The target was a bacterial HIT-like protein, a relative of the histidine triad family.

Target sequence: MTDDFYCDEVLSGKTRVDVVLETETVLAYHHTRPFWPVHIVVIPKRHVPSLTDLGDAPEALLHELMSVVRVVARQVEEEHGAARVLTNLGLYQDSKHLHFHVNSGDPRA

Its binding site lay where a strand and its flanking loops, D18 to E24, ran beside a helix spanning S67 to E79. V20, L21, V68 and V71 offered hydrophobic surface, bordered by mostly acidic side chains. The binder was a nanobody, and both chains are numbered sequentially here, without an antibody numbering scheme.

Starting nanobody: QLQLVESGGGLVQAGGSMRLSCAASRNLRKFTMGWHRQAPGKQRELVAKIFYEFTSYADSVKGRFTISRDNTKNTVYLQMNSLKVEDTAVYYCAAKKILQKGAYWGQGTQVTVSS

Here is the predicted structure of the unmutated complex.
Amino acid sequence: MTDDFYCDEVLSGKTRVDVVLETETVLAYHHTRPFWPVHIVVIPKRHVPSLTDLGDAPEALLHELMSVVRVVARQVEEEHGAARVLTNLGLYQDSKHLHFHVNSGDPRA
Amino acid sequence: QLQLVESGGGLVQAGGSMRLSCAASRNLRKFTMGWHRQAPGKQRELVAKIFYEFTSYADSVKGRFTISRDNTKNTVYLQMNSLKVEDTAVYYCAAKKILQKGAYWGQGTQVTVSS
């Protein structure tokens, strides 16, 4: 199965990214094709299907993932005045690897 | 701009302890702070970094060094225990704003570990 862009391209090192914050289990980086002027992606370093399907991932991973999301979102809000946090599910999810978008500004056309 | 001033370096016996300090000219909340070191003839290497509660360490110092920060004093510390001769280097404080590229560097402080 190759429906995991994040494992296949980003975490493998195949696609180089501009890292915002990295822990042992979580990576945050500037989106390579941003939809908003500020567009940061936060992912677990292991495959986790979605927010509603954690597979066999431990609860501690979700806690650390959200901790990173919180501090990144705080920085975006302080720097730009506003921030959105979202994760897509189902047909809106174009890669079956849990990822959060932390963003600000108007969507690009 | 951000200015960083290191202090606390000097001569220490192997097995000893030393604490380095890095005083910043302004609040560090938006910065990943780090300590790097450069031994003679070697490339500068990351020793430790801290952002909020997230810390990481080079393998060569894990369990011996602890990075911490005091946001009320705009200061970052590196506690170095069980020092070895190979820890001898110039230690640099660095700051990187997480949403921007580039880094600010201090001038460095010499740490010399003798046997």

All structures and binding outcomes described here were computed, and none was measured in an assay.

At the start, the nanobody's CDR2 residues F51, Y52 and F54 gathered around target V71, while I98 and L99 of CDR3 met target Q75. In CDR1, R29 and K30 formed salt bridges to target E78 and E79, respectively. Each mutant of the nanobody was made from, and compared with, the incumbent, meaning the best design so far.

## Mutant 1: I98→L

With I98→L in CDR3, predicted binding was weaker. Isoleucine had rested against target V20 and Q75. Leucine differs only in its branching, but the mutant could not be placed reliably on the target, so no new contacts explained the loss.

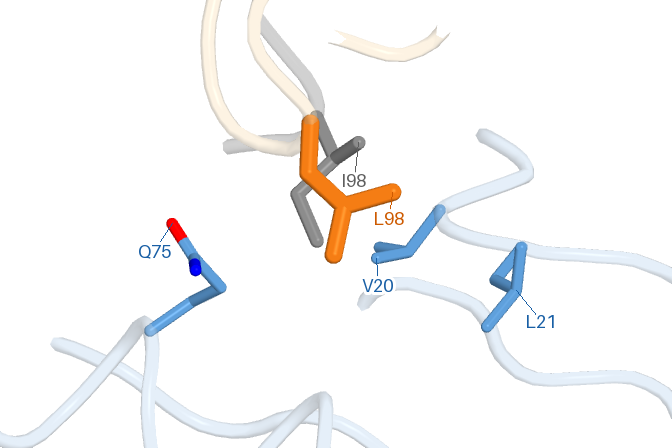
Binder I98→L beside target V20, L21 and Q75, with the old side chain gray, the new one orange and target residues blue. Here and below, any dashes link polar atoms that lie close in one sampled model; a bond that most other predictions lack is treated as absent in the text.

## Mutant 2: L99→G

The neighbouring mutation L99→G was predicted to impair binding. Leucine had covered Q75, V76 and E79 on the target helix, and no dependable arrangement emerged without it. Glycine presumably gave up that packing and may also have loosened the loop.

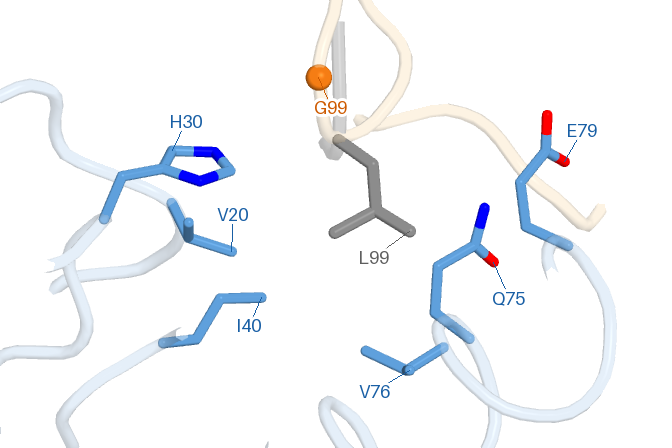
Binder L99→G with target Q75, V76 and E79.

## Mutant 3: F54→R

Computed binding went down with F54→R in CDR2. The phenyl ring had spanned both halves of the site, touching target L21, T23, S67, V68 and V71. The mutant's position was uncertain, but a charged group probably suited this largely nonpolar patch poorly.

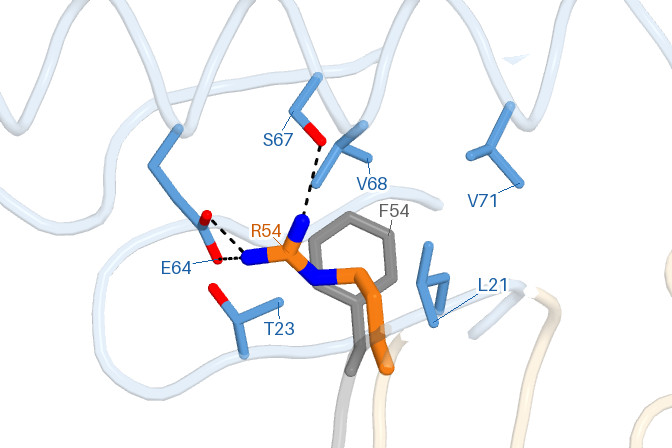
Binder F54→R among target L21, T23, S67, V68 and V71.

## Mutant 4: R29→E, Y52→E, K97→T and K101→R

Together, R29→E, Y52→E, K97→T and K101→R, spread over all three CDRs, left predicted binding about the same. R29 had paired with target E78, and Y52 had lain on target V71 while hydrogen-bonding to Q75. K97 had only grazed target E79, and K101 had no lasting partner. The new complex was too uncertain to show whether the effects were small or cancelled out, and the starting design remained the incumbent.

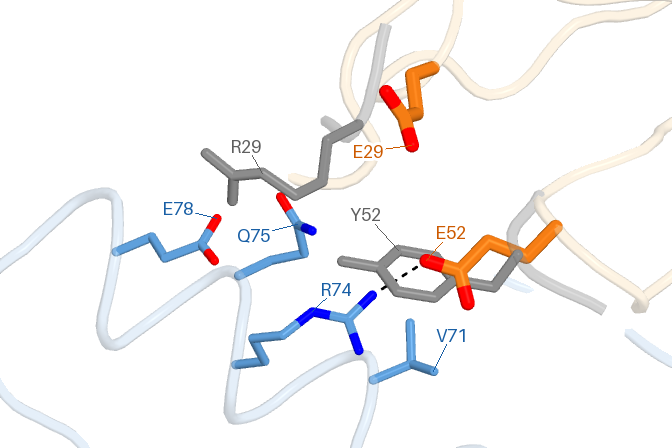
Binder Y52→E and R29→E with target V71, R74, Q75 and E78.

## Mutant 5: E53→L

The CDR2 mutant E53→L was predicted to bind more weakly. Glutamate had merely brushed target S67, and the mutant had no well-defined placement, so the contacts left this result unexplained.

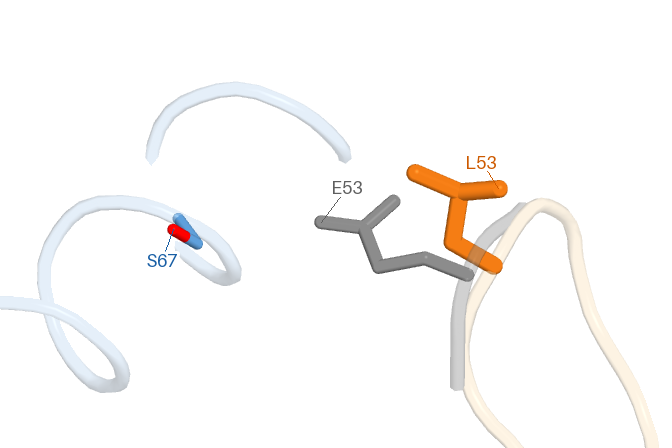
Binder E53→L near target S67.

## Mutant 6: L99→A

L99→A in CDR3 lowered computed binding and gave no trustworthy model of the complex. Alanine lacks glycine's unusual flexibility, so the simplest reading of both results was that leucine's bulk was needed to reach target Q75, V76 and E79.

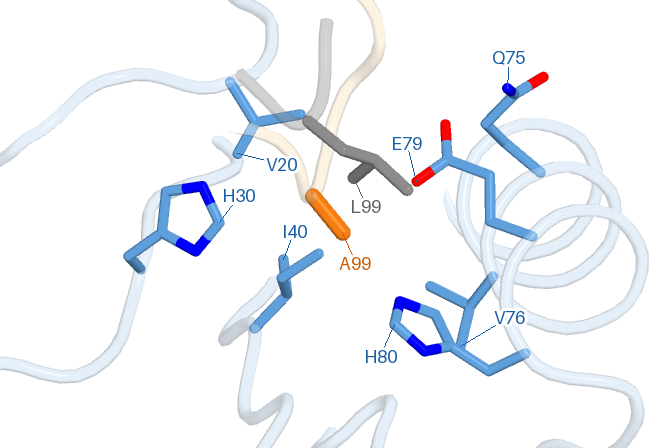
Binder L99→A with target H30, Q75, V76 and E79.

## Mutant 7: S56→F

Predicted binding was stronger with S56→F in CDR2. Serine had made no persistent contact, whereas phenylalanine lay against target E22. Elsewhere, binder K49 gained a salt bridge to E22, and binder Y57 a backbone hydrogen bond to target E24. A ring can pack against the methylene groups of glutamate while leaving its charge free to pair, which may have settled this edge of the interface. The mutant became the incumbent.

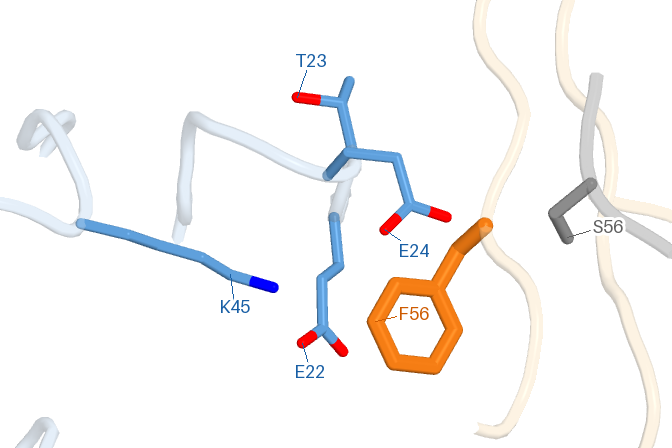
Binder S56→F beside target E22, T23, E24 and K45.

## Mutant 8: F56→E

At the same position, F56→E was predicted to impair binding. It removed the ring from target E22, and the resulting geometry was unresolved. Repulsion from target E22 and E24 plausibly added to the lost packing. F56 was retained.

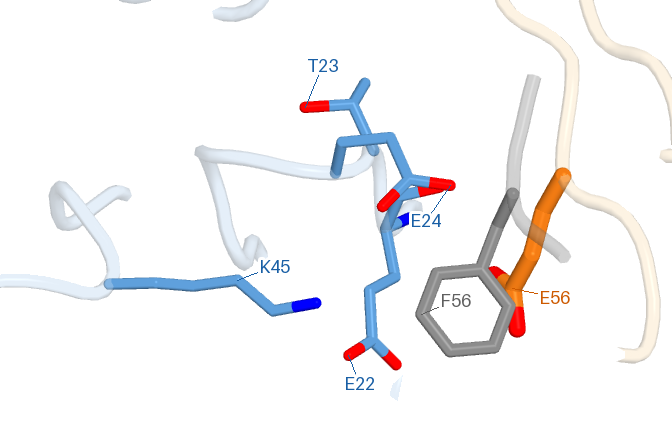
Binder F56→E beside target E22, T23, E24 and K45.

## Mutant 9: R29→A, F51→Y, I98→L and K101→R

A mutant combining R29→A, F51→Y, I98→L and K101→R was predicted to bind more tightly, and all four mutations were carried forward. In CDR1, R29 had already lost its steady contact, and alanine made none. In CDR2, Y51 kept phenylalanine's packing against target L21 and V71.

The new contacts arose in CDR3. L98 retained target V20 and Q75 and also reached L21 and V72. Where K101 had skimmed target D18, arginine formed a salt bridge with it and lay against both D18 and H30. Binder L99 gained a backbone hydrogen bond to target H30. No single mutation could be credited, especially since I98→L alone had weakened predicted binding in the starting design.

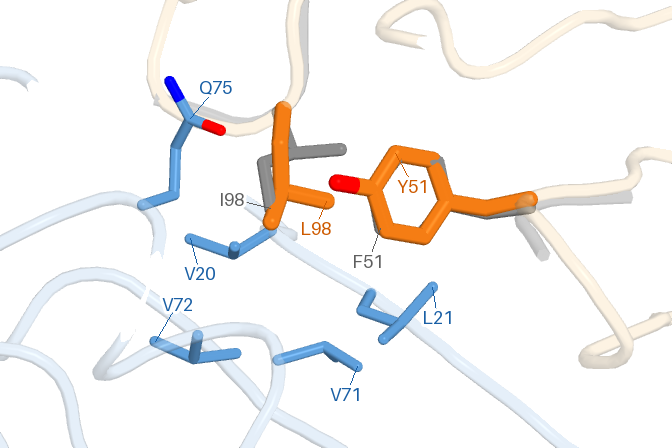
Binder I98→L and F51→Y with target V20, L21, V71, V72 and Q75.

## Mutant 10: Y52→E

Computed binding went up with Y52→E in CDR2. The tyrosine no longer had a stable partner in the incumbent, while glutamate formed a salt bridge with R74 on the target helix. Binder K49 and F56 also gained packing against target E22 and E24, respectively. The new charge pair probably supplied a benefit that had not been apparent in mutant 4, with its different background and accompanying mutations. E52 was kept.

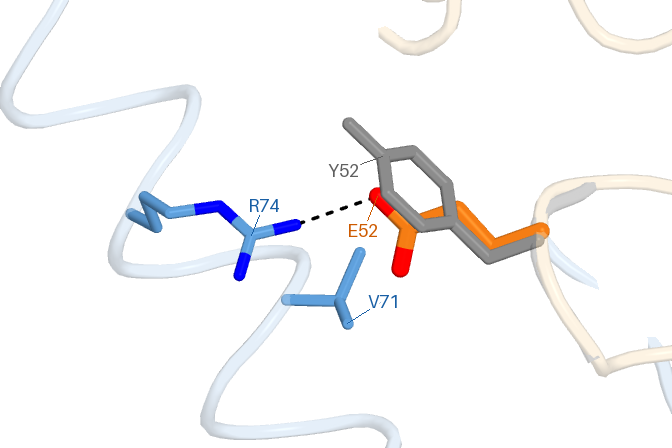
Binder Y52→E near target V71 and R74.

## Mutant 11: Y51→M

Predicted binding was far weaker after Y51→M in CDR2. Methionine still touched target L21 but no longer reached V71. Binder K49 lost its packing against target E22, and binder L99 its hydrogen bond to target H30. New contacts from binder E52 to target V71 and from binder K96 to the backbone of target V19 did not compensate. A rigid ring apparently bridged strand and helix better than a flexible chain, and Y51 stayed.

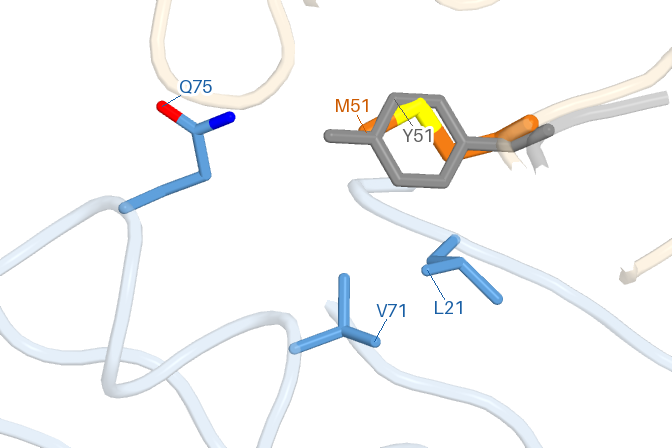
Binder Y51→M with target L21, V71 and Q75.

## Mutant 12: F56→R

The CDR2 mutant F56→R was predicted to bind more weakly. Arginine preserved the ring's contacts with target E22 and E24, added T23 and formed a salt bridge to E22, while binder K96 gained a hydrogen bond to the backbone of target V19. However, the new positive charge also sat near target K45. That repulsion, or the loss of a flat aromatic face, may have outweighed the gains. Neither charge tried here matched phenylalanine.

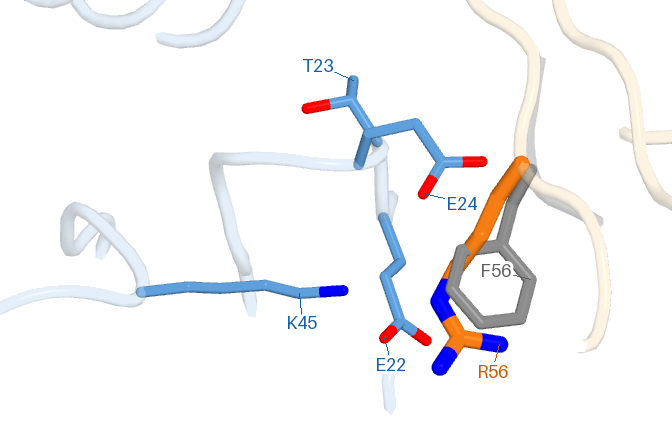
Binder F56→R beside target E22, T23, E24 and K45.

## Mutant 13: T32→V

T32→V in CDR1 was predicted to improve binding and joined the incumbent. Both residues made only glancing contact with target V20, so the contacts did not account for the gain. Exchanging a hydroxyl for a methyl group may have suited the nonpolar surroundings.

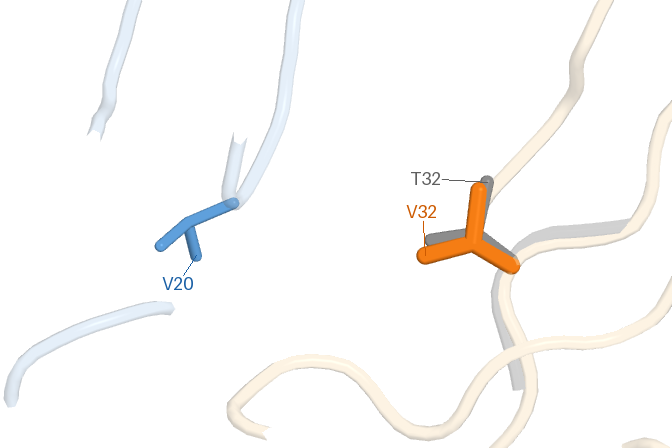
Binder T32→V near target V20.

## Mutant 14: K96→I

With K96→I in CDR3, computed binding went down. Lysine had lightly touched target V19 and V20, whereas isoleucine held no steady contact. Binder L98 also lost its packing against target L21, and binder L99 against target E79, suggesting that the shorter, branched residue shifted the loop.

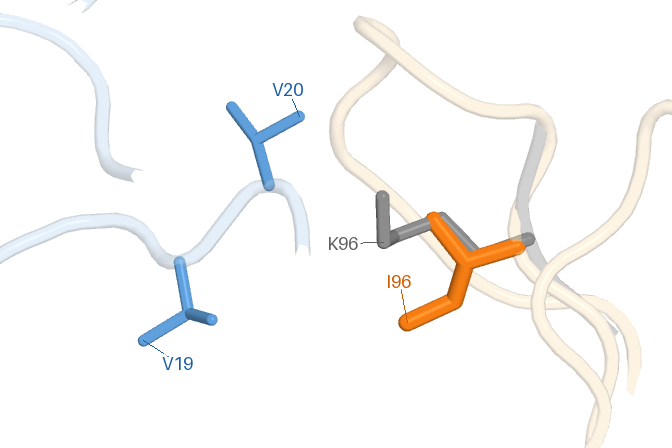
Binder K96→I near target V19 and V20.

## Mutant 15: L98→K

L98→K in CDR3 was predicted to impair binding severely. Leucine had nestled against target V20, L21 and Q75, and the mutant could not be positioned with confidence. The likely cost was burying a charge against hydrophobic residues. The incumbent was unchanged.

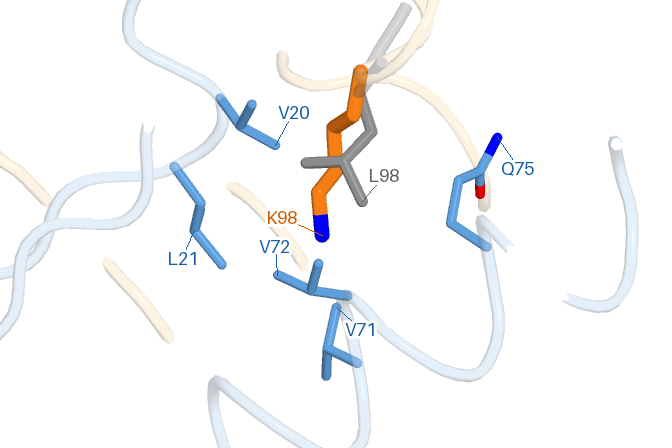
Binder L98→K among target V20, L21, V71, V72 and Q75.

## Mutant 16: K96→R

The CDR3 mutant K96→R was predicted to bind more tightly and became the incumbent. Where lysine had scarcely reached target V19 and V20, arginine hydrogen-bonded to the backbone of both and lay against V20. Since the charge was unchanged, the gain probably came from arginine's longer reach and multiple hydrogen-bond donors, both of which isoleucine lacked.

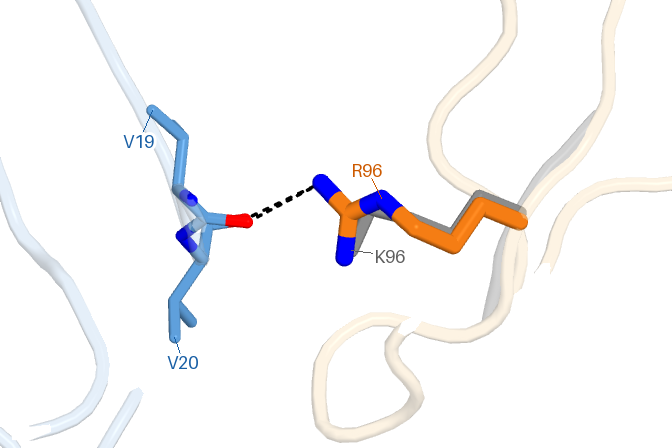
Binder K96→R near target V19 and V20.

## The resulting design

Mutant 16 was the best design overall, with far stronger predicted binding than the starting nanobody and a confidently modelled interface. It carried R29→A, T32→V, F51→Y, Y52→E, S56→F, K96→R, I98→L and K101→R.

Final nanobody: QLQLVESGGGLVQAGGSMRLSCAASRNLAKFVMGWHRQAPGKQRELVAKIYEEFTFYADSVKGRFTISRDNTKNTVYLQMNSLKVEDTAVYYCAARKLLQRGAYWGQGTQVTVSS

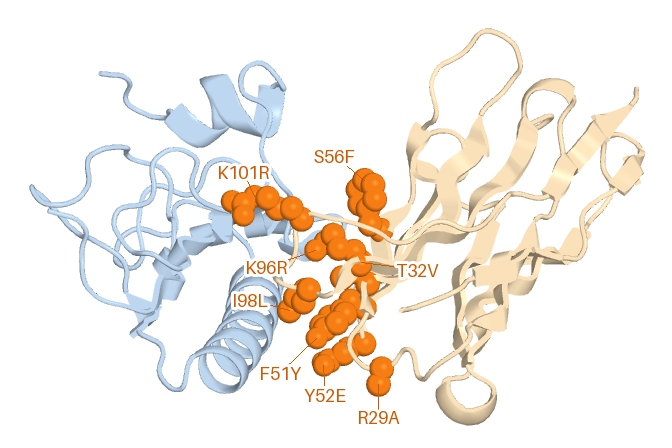
The whole final complex, with the target pale blue, the binder pale orange and side chains that differ from the start as orange spheres.

## What the target wanted from a binder

The predictions favored a hydrophobic centre spanning strand and helix. Aromatic rings at binder positions 51 and 54 covered target L21 and V71. Leucine at 99 lay along the helix, and leucine at 98, favored only in combination with other mutations, met target V20 and L21. Phenylalanine was preferred at binder position 56, against target E22, and valine at binder position 32.

Around this centre, the favored design matched charges: binder E52 with target R74, binder K49 with target E22, binder R101 with target D18, and the nanobody's framework K62 with target E24. Arginine at binder position 96 engaged the target backbone at V19 and V20.

The predictions argued against putting a positive charge at binder positions 54 or 98, either charge at 56, a small residue at 99, methionine at 51, leucine at 53 or isoleucine at 96. The largest computed losses came from removing the ring at 51 and placing lysine at 98.